# Minibinder mutants against a DUF2867 domain-containing protein

The target was a DUF2867 domain-containing protein.

Target sequence: MPPNNPNFIAPNVDLVSSYDTLDYFDLQSISLPKNITALAAWDGVMSEPLPLLSTAFRVRDFISAKFGVKKIGGFSGARHENLTAGDKIDFFLIEKIDPNILTLTARDKHLDVMTCVTTTKEKTGSVLEITSSVVTHNLFGKIYMLPVGVFHRIIVKQMLKRVRRKMQRA

Starting minibinder: SEAAREFERMLEEAYERAKDDEVKALGLMAVLVGAVPDLLQAKPAGGYSEESERDIEEMIAIVLRIFSRTARLFQ

Here is the predicted structure of the unmutated complex.
């Protein structure tokens, strides 16, 4: 059973560590008119080209030119098929993949991040849930999570709304 | 500094293009979030200098200010 404080977290949802030890937690859900797999939901969220991509490259190039920052690969938006646990989607490691759950992690010396995408069938349609958890390992990680946390809550909400809009239009 | 002013001008232009378009505003927030780790990991070539540290600090402050302004568009 999950800890008493997080009884709003379904028992099948993965967290990067126990709830009490998390430095960041976010759980958002939305009702969808049709059933959908967790991977298909993730692909729907990530399939749109990132707006202002040219601006992102200009910013990275500017910083790199001034300070010699090590370049880290960006999120590609590429679609992936025939995936199993242990495979990667961009920089994420797939911890678990089944029709109704997709658990992705990224771990480094500053922080561990987990995103757990779940879908639950209902009489008509489904519920899509995205649960995000982070543990930070140092002061850099803690400071970085301040703006990231604000952004993450906003972007997940908008992404869930977009998935629903696309399904309602289809 | 000159570098910080140029950086600020670039981000302000991006904000002006994005402020009236929800999708672009989300994209700008993603750009700004990605810039934070780059700046926090920045290592001045040629060693430690007070000017380089000041430029990094100014650029982080610019990123956070424009991020905050952009996030308010969603409230």

Every structure and binding effect described here was predicted by a model, and none was measured in an experiment.

## Binder helix 2 near target F140 and Y144

The first mutant carried L40I, in the binder's second helix, and the mutation was predicted to make little difference. The new isoleucine lay against target F140. The starting design had no reliable placement on the target, so there were no leucine contacts to compare it with. The starting sequence remained the working design.

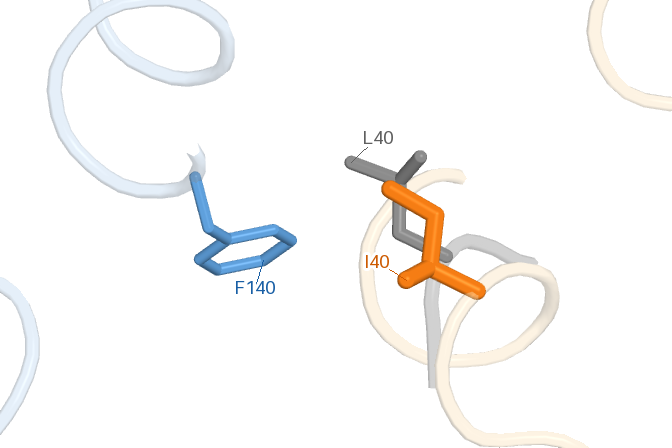
Binder mutation L40I beside target F140, with the old side chain in gray, the new one in orange and the target in blue. Throughout, dashed lines are the polar contacts of just the one model drawn; the description keeps to bonds found in a majority of the models.

Next came V36W, one turn earlier in the same helix, and the modelled interface improved greatly. With valine, the binder's position had been uncertain. The tryptophan rested against target Y144 and P147 and formed hydrogen bonds to the backbone of target I143 and Y144. An indole offers both a broad nonpolar face and an NH donor, a combination that probably helped fix the binder in place. This mutant became the working design.

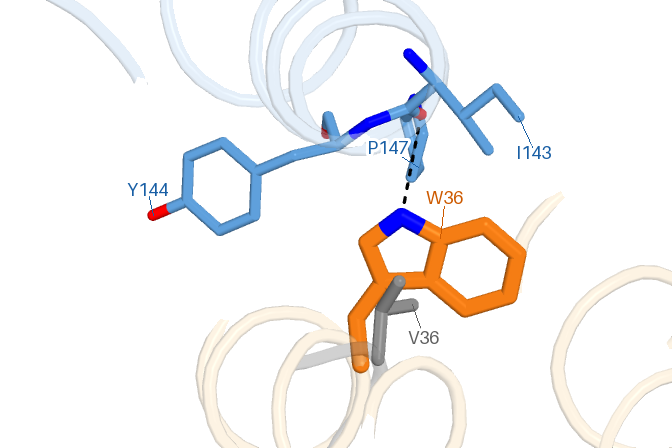
Binder mutation V36W with target I143, Y144 and P147.

## Binder helices 1 and 3 and the target's helical surfaces

M10I, in helix 1, was predicted to be harmless, though of no benefit. Methionine had reached target R58, V59 and F62, whereas the shorter isoleucine touched only R58. Binder E13 also gained a salt bridge to that arginine, which may have offset the lost packing. The methionine was retained.

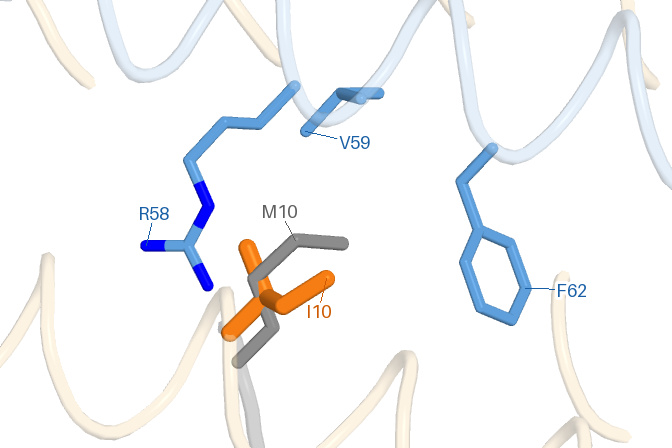
Binder mutation M10I with target R58, V59 and F62.

Pairing E6R in helix 1 with F74L in helix 3 gave a predicted loss. Binder position 6 lay against target F62 with either charge. At position 74, phenylalanine had met target I154 and Q158, but leucine kept only I154, and binder V33 also lost touch with target V148. The smaller side chain could have been responsible, but so could the charge reversal. Neither mutation was kept.

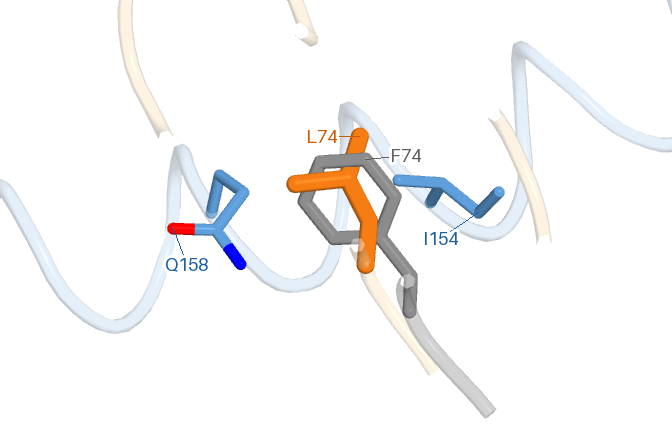
Binder mutation F74L with target I154 and Q158.

With F67Y, in binder helix 3, the modelled interface deteriorated sharply. Both rings sat against target P147, V150 and F151, and tyrosine even added hydrogen bonds to the backbone of P147 and F151. Why might that fall short? A hydroxyl must shed water to enter a nonpolar patch, and the new bonds may not have repaid that cost. Phenylalanine stayed.

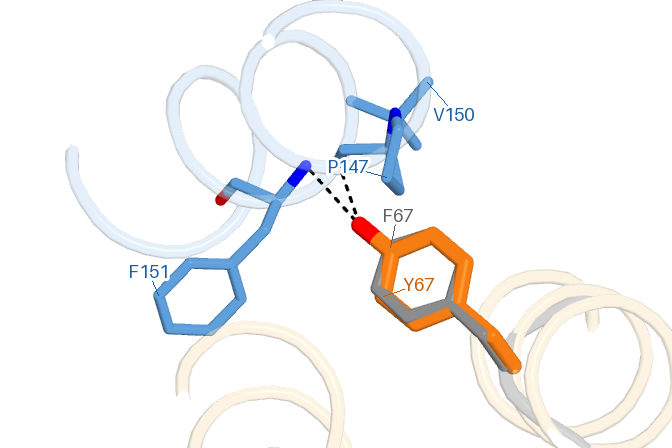
Binder mutation F67Y with target P147, V150 and F151.

## The target's P51 loop and its neighbours along binder helix 2

The next mutant combined G27I in helix 2 with I56F in helix 3, for a large predicted loss. Glycine had only grazed target P51 and L52, while isoleucine pressed against L52. Binder position 56 contacted target F67 before and after. The binder shifted as a whole, separating its V33 from target V148 and its R17 from the like charge of target R58. Added bulk plausibly displaced it, although either site could have been the cause, and both mutations were dropped.

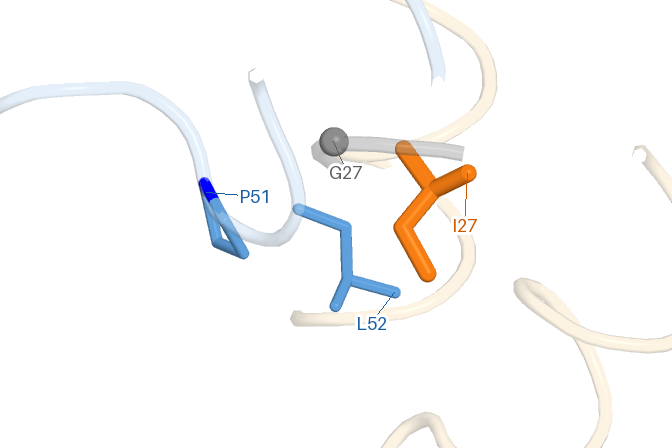
Binder mutation G27I with target P51 and L52.

F7L in helix 1 and P37F in helix 2 were together predicted to be neutral. Leucine preserved the contact with target F62, and the new ring at position 37 reached target F140 as well as the Y144 that proline had touched. Elsewhere, some contacts formed, such as binder K24 with target P51, and others disappeared, such as binder A30 with target F151. These changes may have balanced out. The working design still carried V36W alone.

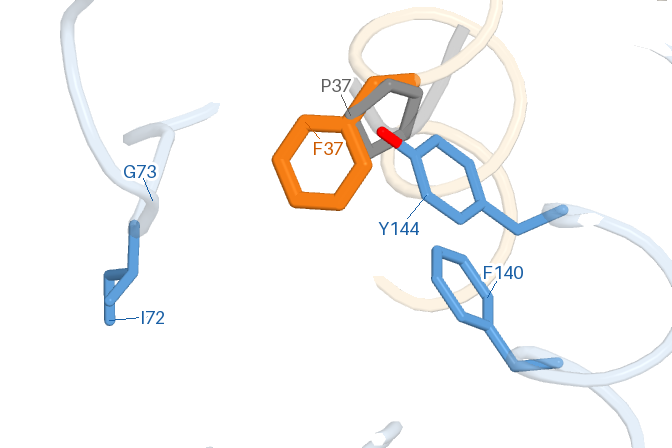
Binder mutation P37F with target I72, G73, F140 and Y144.

L26H, in helix 2, was predicted to be very harmful. Histidine touched target I155 and Q158 just as leucine had, so the contacts alone did not explain the result. A polar, flat ring may simply have been a poorer partner for the target's isoleucine. The leucine was kept.

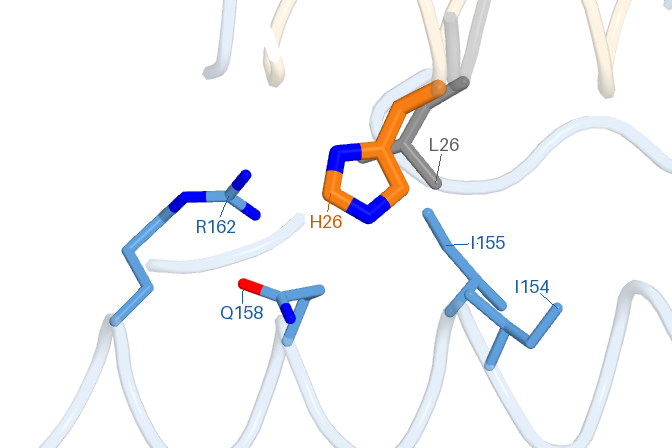
Binder mutation L26H with target I154, I155, Q158 and R162.

One turn earlier in that helix, V23D brought a predicted gain. Aspartate preserved valine's contact with target P51 and added a salt bridge to target R162. Binder K24 also settled against P51, while binder L40 lost contact with target Y144. The charge pair was the likeliest reason for the gain, since valine could offer nothing comparable to a nearby arginine. V23D joined V36W in the working design.

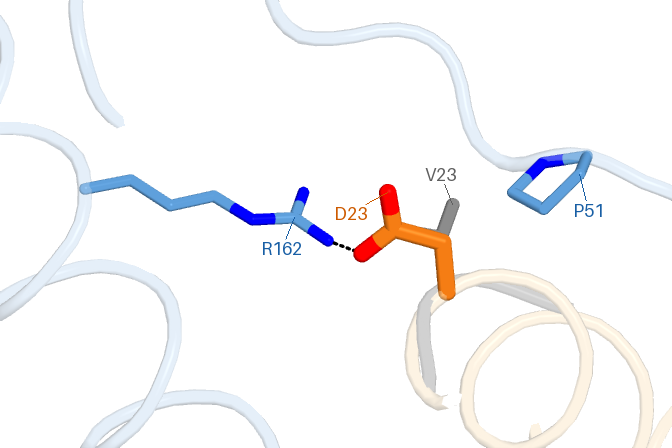
Binder mutation V23D with target P51 and R162.

## Around target F151 and I154

When A30I was introduced into helix 2, the modelled interface deteriorated greatly. Alanine had fitted against target F151, whereas isoleucine lost that contact and only brushed target L50 and I155. Binder W36 also lost its hydrogen bond to target I143, and new salt bridges from binder E22 and D23 to target R165 did not rescue the mutant. The site seemed to have room for a methyl group but not for a branched side chain, and alanine remained.

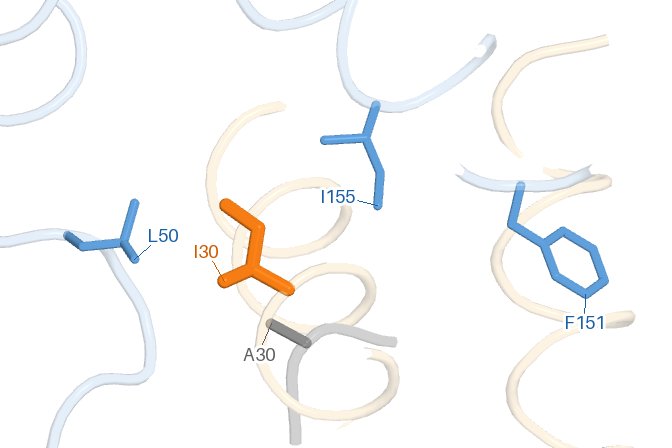
Binder mutation A30I with target L50, F151 and I155.

Back in binder helix 3, F67I produced a large predicted loss. Phenylalanine had spanned target P147, V150 and F151, but isoleucine reached only F151, and binder A30 lost its own contact with that residue. Taken with the tyrosine mutant, this suggested that the patch needed the breadth of a ring without a polar tip. The working design was unchanged.

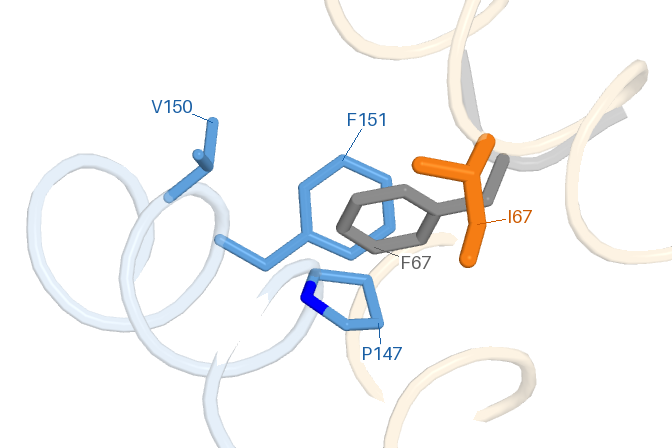
Binder mutation F67I with target P147, V150 and F151.

The combination of F7Y in helix 1 and F74M in helix 3 was predicted to be strongly harmful. Tyrosine extended the contact with target F62 to V59 and I63. Methionine kept target I154 and added packing and a backbone hydrogen bond with target Q158. However, binder R17 lost its hydrogen bond to target T55, and binder L26 and A30 parted from target Q158 and F151, respectively. The local additions may have disturbed the wider fit, though the two effects could not be separated. Neither mutation was carried forward.

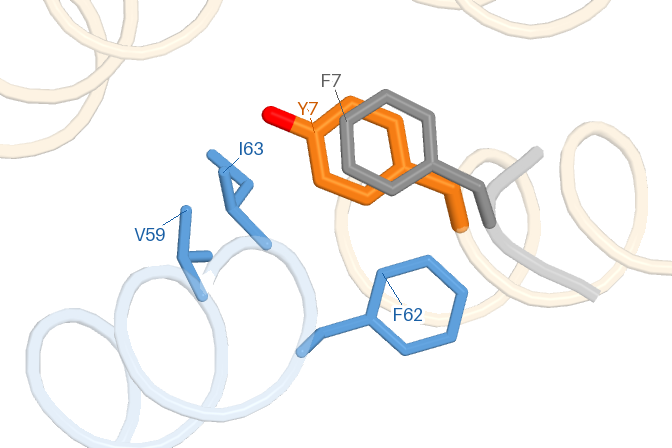
Binder mutation F7Y with target V59, F62 and I63.

## The target helices bearing F62 and F140

L40A, in helix 2, led to a large predicted loss. Leucine had covered target F140 and I143, while alanine touched only F140. Binder W36 lost its hydrogen bond to target I143, and binder A30 and V33 came away from target F151 and V148. The leucine, which was retained, thus appeared to help seat a longer stretch of the helix.

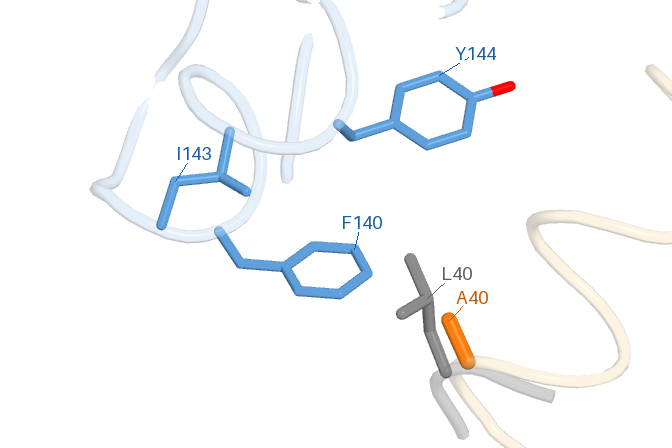
Binder mutation L40A with target F140, I143 and Y144.

With A3D in helix 1 and G27A in helix 2, the modelled interface deteriorated severely. Both positions had previously made only glancing contact. Now the aspartate formed a salt bridge with target K66, as did binder D55, and the alanine lay against target P51 and L52, while binder D23 lost its packing with P51. Both mutants that replaced G27 had fared badly, hinting that this loop left little room, but each included a second mutation. The pair was set aside.

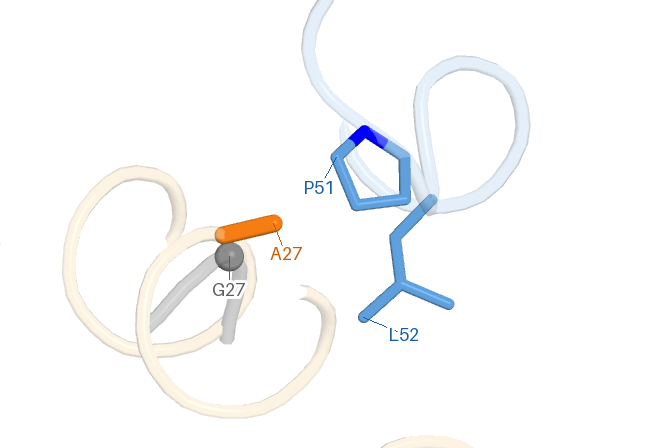
Binder mutation G27A with target P51 and L52.

F7L, this time alone in helix 1, was predicted to be very harmful. Either side chain touched target F62, and binder L40 even regained target Y144, so the contacts gave no clear explanation. Ring-to-ring packing may have mattered. If so, P37F might have compensated in the earlier neutral pair, although that mutant also lacked V23D. The working design kept F7.

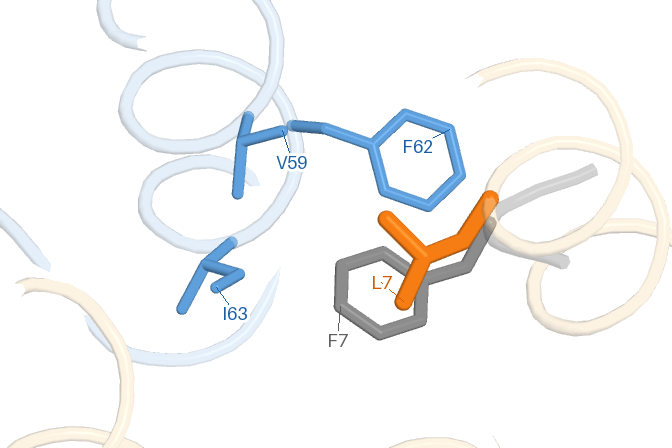
Binder mutation F7L with target V59, F62 and I63.

For L40M, in helix 2, the predicted loss was large. Methionine kept target F140 and I143 and added Y144. Yet binder A30, V33 and W36 lost the same interactions as in the alanine mutant, suggesting that leucine's branched shape mattered more than reach. Isoleucine had made little difference here, but only in a design with no settled placement to disrupt. Leucine stayed again.

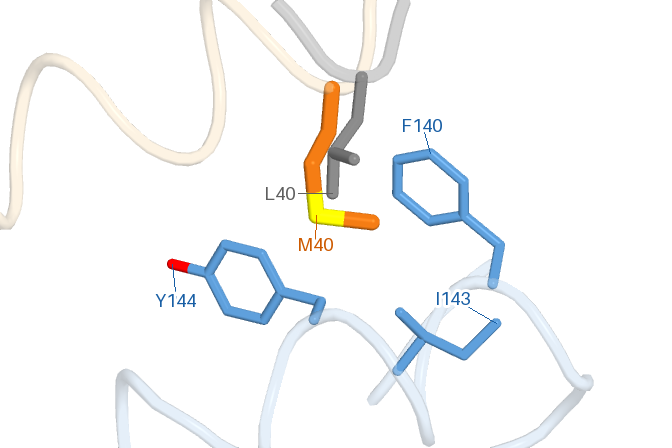
Binder mutation L40M with target F140, I143 and Y144.

With P44E in helix 2 and S68F in helix 3, the modelled interface improved. Position 44 remained peripheral, with proline skimming target K66 and F67 and glutamate skimming target H110 and F140. Serine had made no consistent contact, whereas phenylalanine lay against target P147 and V150. Binder L40, Y48 and L64 also gained contacts with target Y144, F67 and P147, respectively. Fuller coverage of the nonpolar surface was a plausible explanation, but neither mutation was tested alone. Both entered the working design.

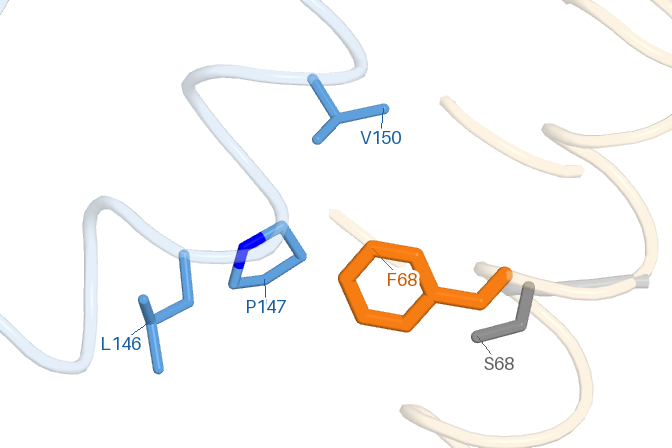
Binder mutation S68F with target L146, P147 and V150.

## The interface as a whole

The best design carried V23D, V36W, P44E and S68F. It showed a large predicted gain over the start, and its interface was modelled with confidence.

Final minibinder: SEAAREFERMLEEAYERAKDDEDKALGLMAVLVGAWPDLLQAKEAGGYSEESERDIEEMIAIVLRIFFRTARLFQ

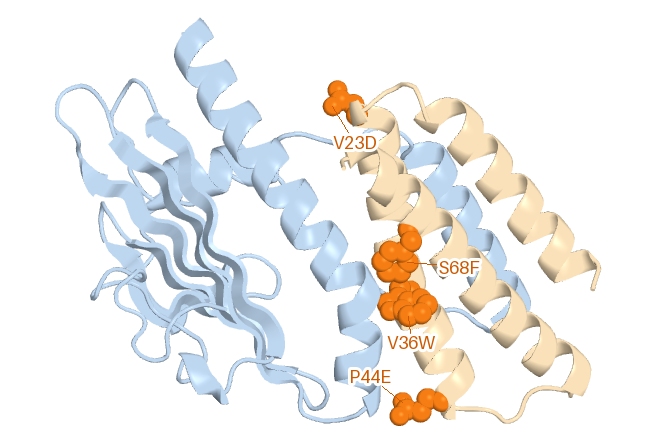
The whole final complex, with the target in pale blue, the binder in pale orange and the side chains that differ from the start as orange spheres.

What did this target want from a binder? The predictions favored aromatic side chains around the target's stretch from I143 to F151. Tryptophan at binder position 36 supplied both packing and backbone hydrogen bonds, and phenylalanine was much preferred at binder position 67. Another phenylalanine at 68 was favored in company with glutamate at 44.

Around that core, the predictions favored leucine at binder position 40 against target F140 and I143, leucine at 26 against target I155, and phenylalanine at 7 against target F62. Aspartate suited position 23, within reach of target R162. Small residues had a place too, with alanine at 30 and, less certainly, glycine at 27.

The changes to avoid, by these predictions, were bulk where binder helix 2 approached the target closely, polar groups at binder positions 26 and 67, and swaps that kept a side chain nonpolar but gave up a well-fitting shape. An extra hydrogen bond or salt bridge was no guarantee of a predicted gain, especially when the surrounding packing suffered.